An antibody Fv against a bacterial HEAT repeat protein

The starting design was an antibody Fv that sat across a largely helical patch of a bacterial HEAT repeat domain-containing protein. All structures and binding changes here were computed rather than measured.

Target, possibly a single domain of the protein: MVFNLLKNESASQRIQAVNYSEELSSPDSEIIEALINTLNSDKSTNVRLAAVYSLARFKTNNKVKNAFIETLNKQDDPMIQIVIINILVEMEEVKAVDELQDLLRNKDLNEQVKKQAEMGVEVLS

Starting design: VH: QVQLVESGGGVVQPGRSLRLSCAASGFTFSKHRMHWVRQTPDRGLEWVAIITQHGSKKFYADSVKGRFTISRDNYKNTLYLQMNSLRAEDTAVYFCAREEFDVRTRSSRLYWGQGTLVTVSS VL: DIQMTQSPSTLSASVGDRVTITCRASQSVYDDLAWYQQKPGKAPKLLIYKASTLETGVPSRFSGSGSGTEFTLTISGLQPDDFVTYYCLQEQKPYTFGQGTKVEIK

Computed backbone of the complex, before any changes:
């Protein structure tokens, strides 16, 4: 059910699929993987952002932590980047420092993302 | 005093393996990306590999990809280069280098060890 | 890979001369360009980073300029110790050195 809705042509329907996945009980590894795929590949910024918030519930899941670290430099939207940085700081994930400094090497980085990444390096270091 | 001391170089036959080490002291090792760079008289300086502060990302030159592995032990303050399937063209002085990255200016500086010689010959 | 073309390969000069070494990148490296000096048998030593910023302890006769794809190292008033080899390094992605410039005494 959720998997089919995540492939719908409508971004609104894909957001509803993400929201529906939040109503499911205990985390299913297939649901988590589907949300990670949505985060990494969905063409809609709003759908990707919804996936970020849905995945943020799994604060101790190593697959989710690693997915946030790995996607950070692949995202091109400043809001998604800022939200992920904040989540990684909340999770106290020291490995995020490597990715934050890699992000800061991007000379075209949005100024607010730059400031957030600098804060993340300071706090997590 | 900041120091980087490479070791593990020597003479090996083609197809064999060798492991280089770089002992770091005088700075907080885990706060720095680390590099291996090699040099020959005829080809000059060639970047080989980079490893991030906690080892989450590794980057390799195309000439060594699949044969060399960079790693680090932040407890022992040691950088490693595992060199497999060695070829004659891998003969070089191998340097380790510490990267200083300033997050505010987003600039890098490399500071180098003295190097260790690897000779690959029959 | 970003290719770095460094010129000249060899440069002959006298003590007191002003010399210029050039590096050209195959695509923009912004200001992620460094210059290193290497004396025979020694490790490279940082002179200039971020295209134009002088490293602490490096004499002011060394200067760097450029951005994007064209960069120069200038040595004003060559000293005896400056007759060594110089390399540029791009640090944008991944890392690529120029082939070096040997400065020889005339």
């Amino acid at each position: 059910m959720v998997f089919n809705l995540l492939k719908n042509e409508s971004a609104s329907q894909r957001i509803q699929a993400v929201n529906y996945s939040e109503e499911l009980s205990s985390p299913d590894s297939e649901i988590i993987e589907a949300l990670i795929n949505t985060l990494n590949s969905d063409k809609s910024t709003n759908v990707r952002l919804a996936a970020v918030y849905s995945l943020a519930r799994f604060k101790t899941n190593n697959k989710v932590k690693n997915a946030f670290i790995e996607t950070l430099n692949k995202q091109d939207d400043p809001m998604i980047q800022i939200v992920i940085i904040n989540i990684l700081v909340e999770m106290e994930e020291v490995k995020a420092v490597d990715e934050l400094q890699d992000l800061l090497r991007n000379k075209d980085l949005n100024e607010q993302v730059k400031k957030q990444a600098e804060m993340g390096v300071e706090v997590l270091s | 005093q900041v120091q980087l001391v490479e070791s593990g170089g020597g003479v090996v036959q083609p197809g064999r393996s060798l492991r280089l080490s770089c002992a770091a002291s005088g700075f907080t090792f885990s706060k720095h990306r680390m590099h291996w760079v090699r040099q020959t008289p005829d080809r000059g300086l060639e970047w080989v590999a980079i490893i991030t502060q906690h080892g989450s990302k590794k980057f390799y030159a195309d000439s060594v990809k699949g044969r060399f592995t960079i790693s680090r032990d932040n407890y022992k303050n040691t950088l490693y280069l595992q060199m497999n399937s060695l070829r004659a063209e891998d003969t070089a002085v191998y340097f380790c280098a510490r990267e200083e990255f300033d997050v505010r200016t987003r600039s890098s500086r490399l500071y180098w060890g003295q190097g260790t010689l690897v000779t690959v010959s029959s | 890979d970003i290719q770095m073309t460094q010129s000249p390969s060899t440069l002959s000069a006298s003590v007191g001369d002003r010399v210029t070494i050039t590096c050209r990148a195959s695509q923009s490296v912004y200001d992620d360009l460094a210059w290193y000096q290497q004396k025979p048998g020694k490790a490279p030593k940082l002179l200039i980073y971020k295209a134009s910023t002088l490293e602490t302890g490096v004499p002011s006769r060394f200067s760097g300029s450029g951005s994007g794809t064209e960069f120069t190292l200038t040595i004003s008033g060559l000293q005896p110790d400056d007759f060594v080899t110089y390399y540029c390094l791009q640090e944008q992605k991944p890392y690529t050195f120029g082939q070096g410039t040997k400065v020889e005494i005339k």

The prefixes H: and L: mark the binder's heavy and light chains, and unprefixed residues belong to the target. Numbering runs sequentially along each chain.

CDR-H2 faced an acidic stretch, where H:T52, H:H54 and H:S56 hydrogen-bonded to D98 and H:K57 formed salt bridges with E99 and D102. From CDR-H3, H:F101, H:V103 and H:R106 gathered around L104. Nearby, R105 paired with H:E99 and lay against H:R33. CDR-L1 met the target loop bearing K107 and D108. This design was the first running best, and each variant was built on the running best of its time.

With H:F101D, predicted binding went down sharply. The CDR-H3 phenylalanine had rested against Q101, L104 and R105, whereas the aspartate variant could not be placed reliably. A short, charged side chain was presumably a poor cover for leucine and the hydrocarbon stems of its neighbors.

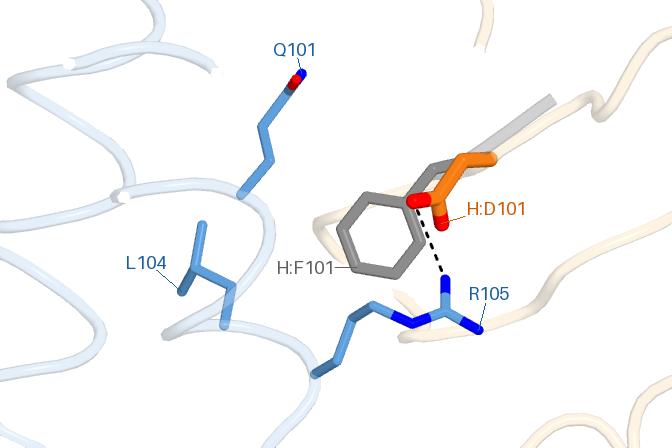
H:F101D beside Q101, L104 and R105, with the old side chain gray, the new one orange and target residues blue. Here and below, any dashes link polar atoms that lie close in one sampled model; the text goes by what most predictions agree on, which may be fewer bonds.

Against the target, the variant with H:G55D and L:D31E was predicted to perform on par with the running best. H:D55 in CDR-H2 only grazed D98, as glycine had. The longer L:E31 lost the salt bridge to K107, while H:R106 gained a backbone hydrogen bond to that lysine and lay near its like charge. These changes may have balanced out, and neither edit was kept.

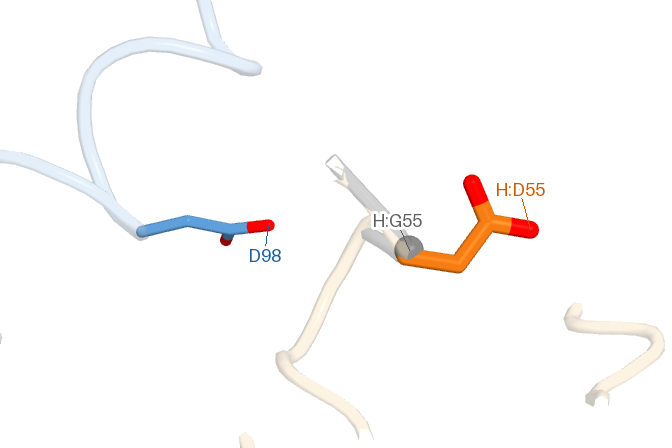
H:G55D beside target D98.

For the binder carrying H:F101L and H:R106F, modelled association was strongly disfavored relative to the running best. Besides the ring at H:F101, the edits removed an arginine that touched L104, K107 and K114 and hydrogen-bonded to the N106 backbone. Phenylalanine's side chain cannot donate such a bond, but no dependable arrangement emerged, and neither edit could be blamed alone.

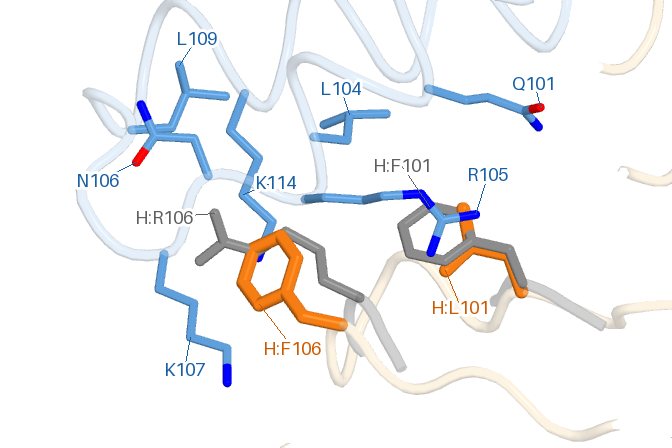
H:F101L and H:R106F with target residues including Q101, L104, R105, N106, K107 and K114.

Carrying H:Q53I and L:D32F, the Fv was expected to be a weaker binder than the running best. Isoleucine gave up a hydrogen bond to Q101 and made a backbone one to D98, while phenylalanine leaned on K107 in place of a salt bridge. Elsewhere, H:V103 reached E118 and H:H54 lost a hydrogen bond to D98. Nonpolar contact apparently did not repay the lost polar pairings.

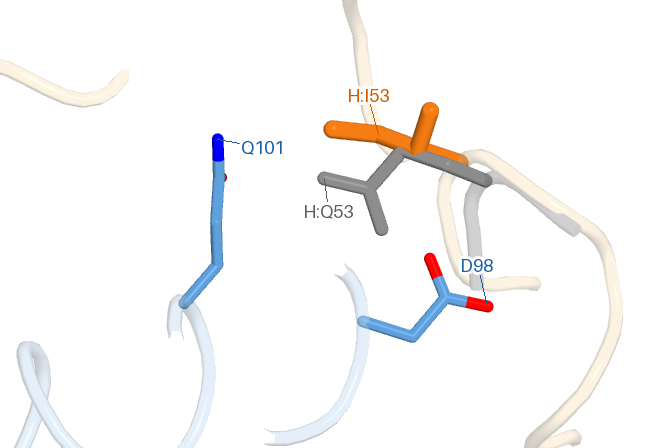
H:Q53I beside target D98 and Q101.

With L:Y30V, computed binding fell steeply. The CDR-L1 tyrosine had lain across K107 and D108 and hydrogen-bonded to D108. Valine has neither that reach nor a hydroxyl, which may explain why the binder's position became uncertain.

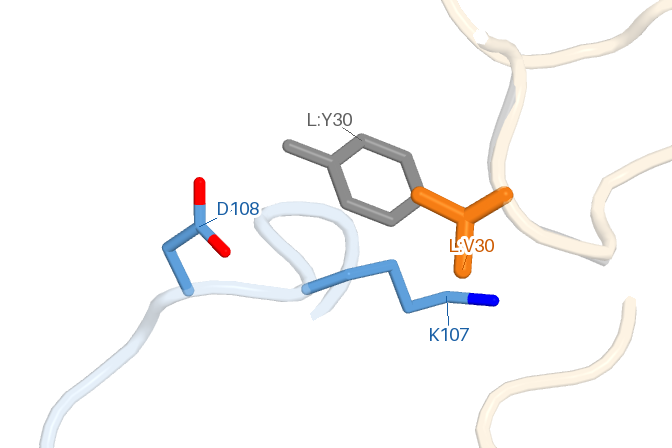
L:Y30V laid onto the earlier design's pose, near K107 and D108.

The H:R33E variant was predicted to perform better against the target than the running best. The CDR-H1 arginine had pressed its positive charge against R105, and glutamate turned that likely repulsion into a salt bridge. H:Q53 and H:G55 also gained backbone hydrogen bonds to D98, although H:F101 slipped off L104. The edit was carried forward.

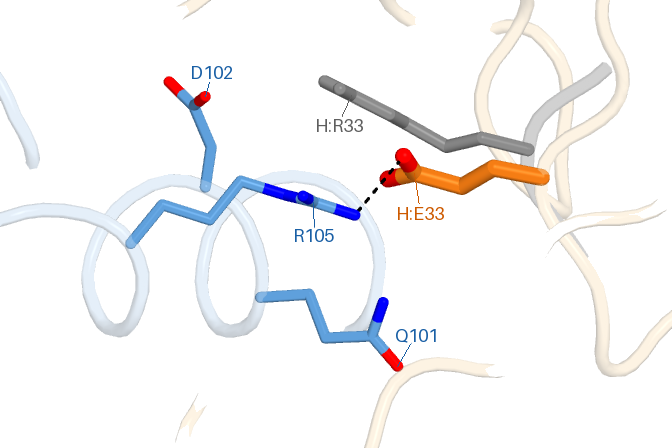
H:R33E with target Q101, D102 and R105.

With H:T105R and L:Y30G, predicted association was heavily disfavored relative to the running best. H:T105 in CDR-H3 had made no lasting contact, while glycine stripped away the tyrosine that met K107 and D108. The complex could not be modelled with confidence. Tyrosine loss was the likelier cause, given L:Y30V, though the arginine may have contributed.

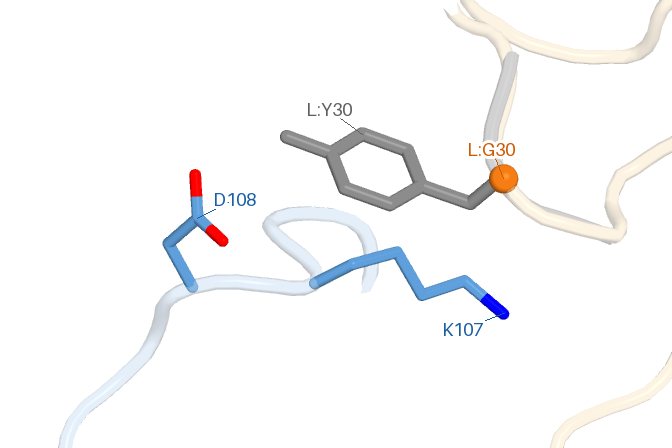
L:Y30G laid onto the earlier design's pose, near K107 and D108.

Carrying H:T52V and L:D31H, the Fv was modelled as a far weaker binder than the running best, with no trustworthy placement. Valine kept threonine's shape but lacked a hydroxyl to offer D98, and histidine removed an acid that had paired with K107. L:D31E had lost that bridge in a variant that held level, casting suspicion on H:T52V without isolating it.

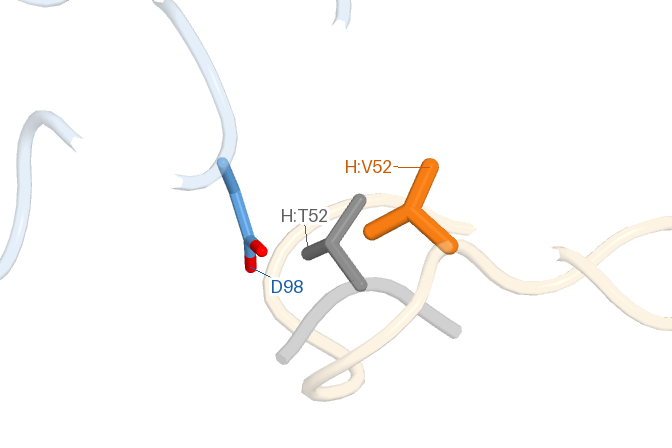
H:T52V beside target D98.

With H:Q53R, predicted binding went up. The CDR-H2 arginine preserved the hydrogen bond to Q101 and the backbone bond to D98, and it also lay along V97 and hydrogen-bonded to S125. Its length and polar tip plausibly engaged surface beyond glutamine's reach. H:F101 returned to L104, and H:V103 met V121. The edit joined H:R33E in the running best.

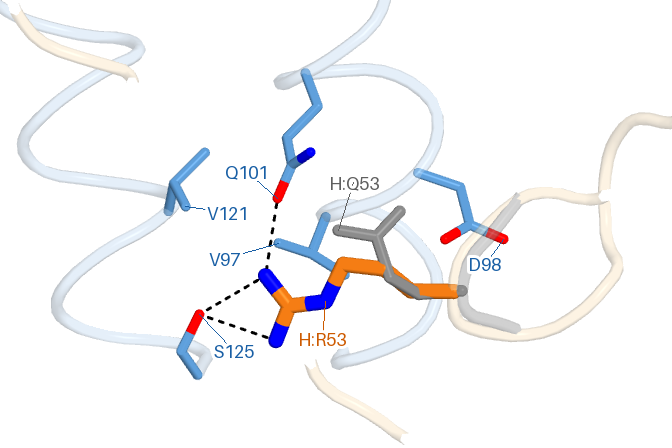
H:Q53R with target V97, D98, Q101, V121 and S125.

Against the target, the H:R106Y variant performed far worse than the running best in the prediction. The CDR-H3 arginine had touched L104 and K114 and made hydrogen bonds involving backbone atoms with N106 and K107. Tyrosine instead rested on R105 and K107 and hydrogen-bonded to K114, while H:F101 lost L104 and H:V103 lost V121. Arginine's fit along this loop seemed to outweigh its like charge near K114.

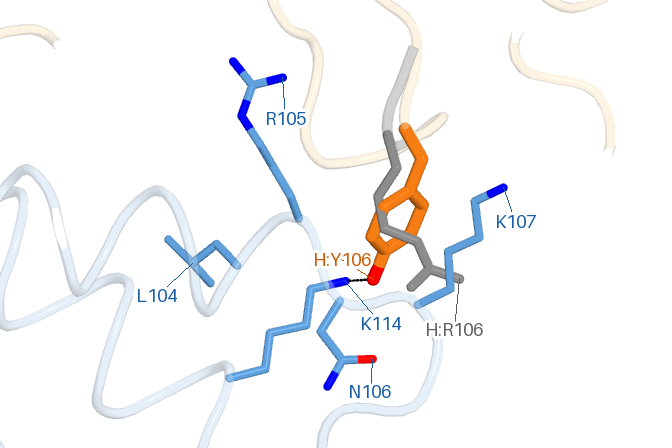
H:R106Y near L104, R105, N106, K107 and K114, with the old binder laid onto the new pose.

For the binder carrying H:V103L, computed association was on par with the running best. This CDR-H3 position stayed against V121 and exchanged L104 for Q101, apparently an even trade between similar aliphatic side chains. Valine was retained.

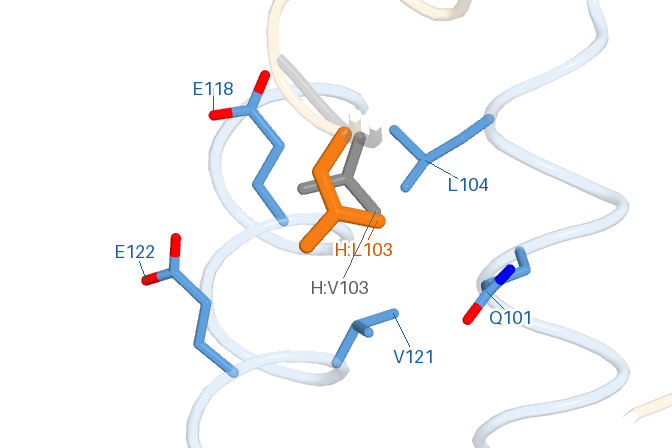
H:V103L with target Q101, L104, E118, V121 and E122.

Carrying H:S56T and H:S108K, the Fv was expected to be a stronger binder than the running best. Threonine kept serine's hydrogen bonds to D98 and, with its extra methyl group, also touched K95. Nearby, H:H54 gained a hydrogen bond to the V94 backbone. In CDR-H3, lysine traded a hydrogen bond with R105 for packing against it, bringing positive charge close to R105 and K107. The threonine's contacts looked more favorable, but the edits were not tested separately. Both were carried forward.

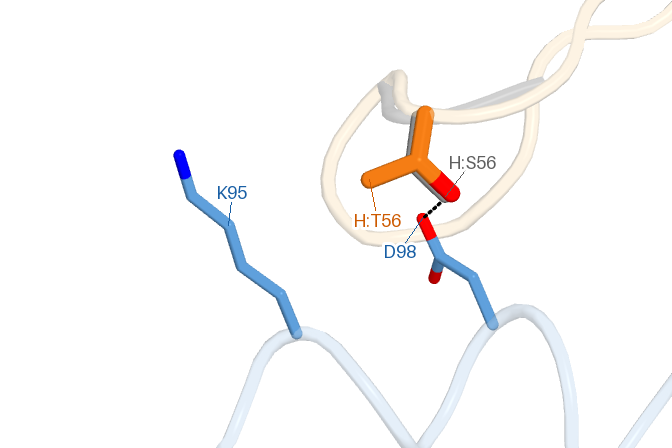
H:S56T beside target K95 and D98.

With H:R53T, modelled binding dropped a long way. Threonine still bonded to Q101 and, through backbone, to D98, but it no longer reached V97 or S125. The adjacent H:H54 lost its bond to V94 and its contact with K95. This supported the inference that length mattered here as well as polarity.

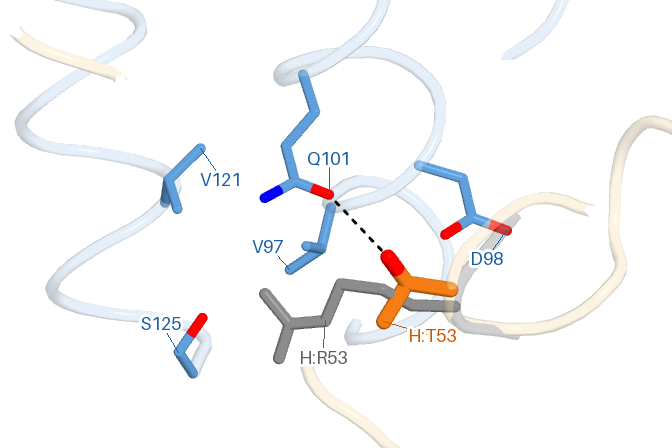
H:R53T with target V97, D98, Q101, V121 and S125.

The H:T52K variant was predicted to perform far worse than the running best. Threonine had nestled against D98 and hydrogen-bonded to it, while lysine left the docking unresolved. Although its charge complemented the acidic patch, it was perhaps too long for this spot in CDR-H2.

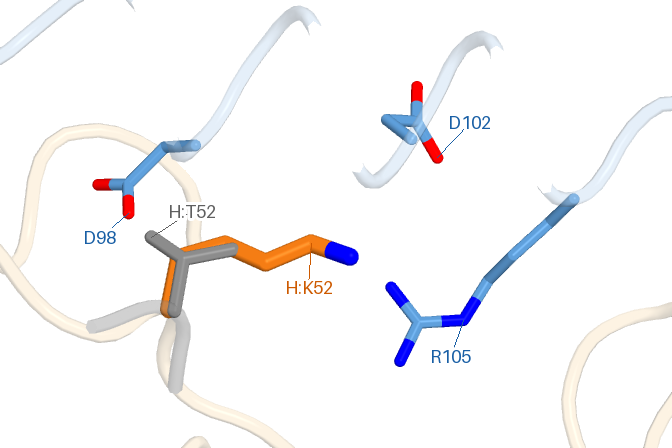
H:T52K with target D98, D102 and R105.

For the binder carrying H:T52R, predicted association was strongly disfavored relative to the running best. Arginine still touched D98 and formed a salt bridge with D102, but it lost the D98 hydrogen bond and approached the positive R105. Contacts from H:H54 to the V94 backbone, H:F101 to L104 and H:R104 to K114 also disappeared. Together with the valine and lysine variants, this suggested a site suited to a small hydroxyl-bearing residue.

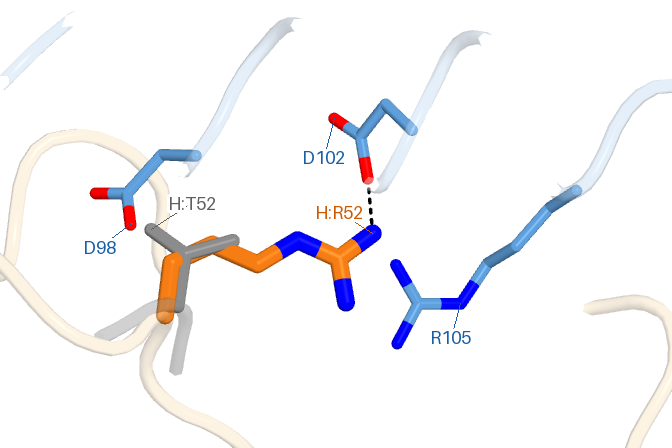
H:T52R with target D98, D102 and R105.

The best design overall carried H:R33E, H:Q53R, H:S56T and H:S108K. Its predicted binding was far better than that of the start, and its interface was modelled with confidence.

Final design: VH: QVQLVESGGGVVQPGRSLRLSCAASGFTFSKHEMHWVRQTPDRGLEWVAIITRHGTKKFYADSVKGRFTISRDNYKNTLYLQMNSLRAEDTAVYFCAREEFDVRTRSKRLYWGQGTLVTVSS VL: DIQMTQSPSTLSASVGDRVTITCRASQSVYDDLAWYQQKPGKAPKLLIYKASTLETGVPSRFSGSGSGTEFTLTISGLQPDDFVTYYCLQEQKPYTFGQGTKVEIK

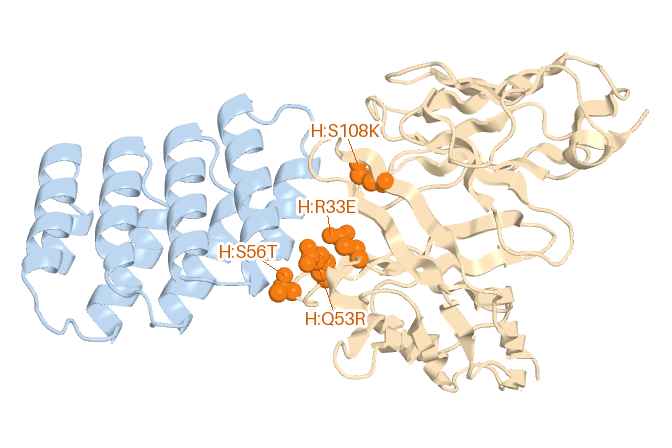
The whole final complex, with the target pale blue, the binder pale orange and side chains that differ from the start as orange spheres.

Around D98, the predictions favored compact hydrogen-bond donors at H:T52 and H:T56, the latter tested only alongside H:K108. They favored a long polar side chain at H:R53, reaching V97 and S125, and an acid at H:E33, facing R105. Near L104 they favored keeping the aromatic H:F101 and the long, hydrogen-bonding H:R106, while H:V103 tolerated leucine. The K107 and D108 loop was best served by L:Y30, flanked by acidic L:D31 and L:D32, whose separate contributions remained unresolved.

The predictions argued against arginine in place of H:E33, long basic residues in place of H:T52, a short replacement for H:R53, an aromatic replacement for H:R106, and loss of the rings at H:F101 or L:Y30. They appeared to reward complementary charge only where the side chain also fitted the space and preserved the packing and hydrogen bonds around it.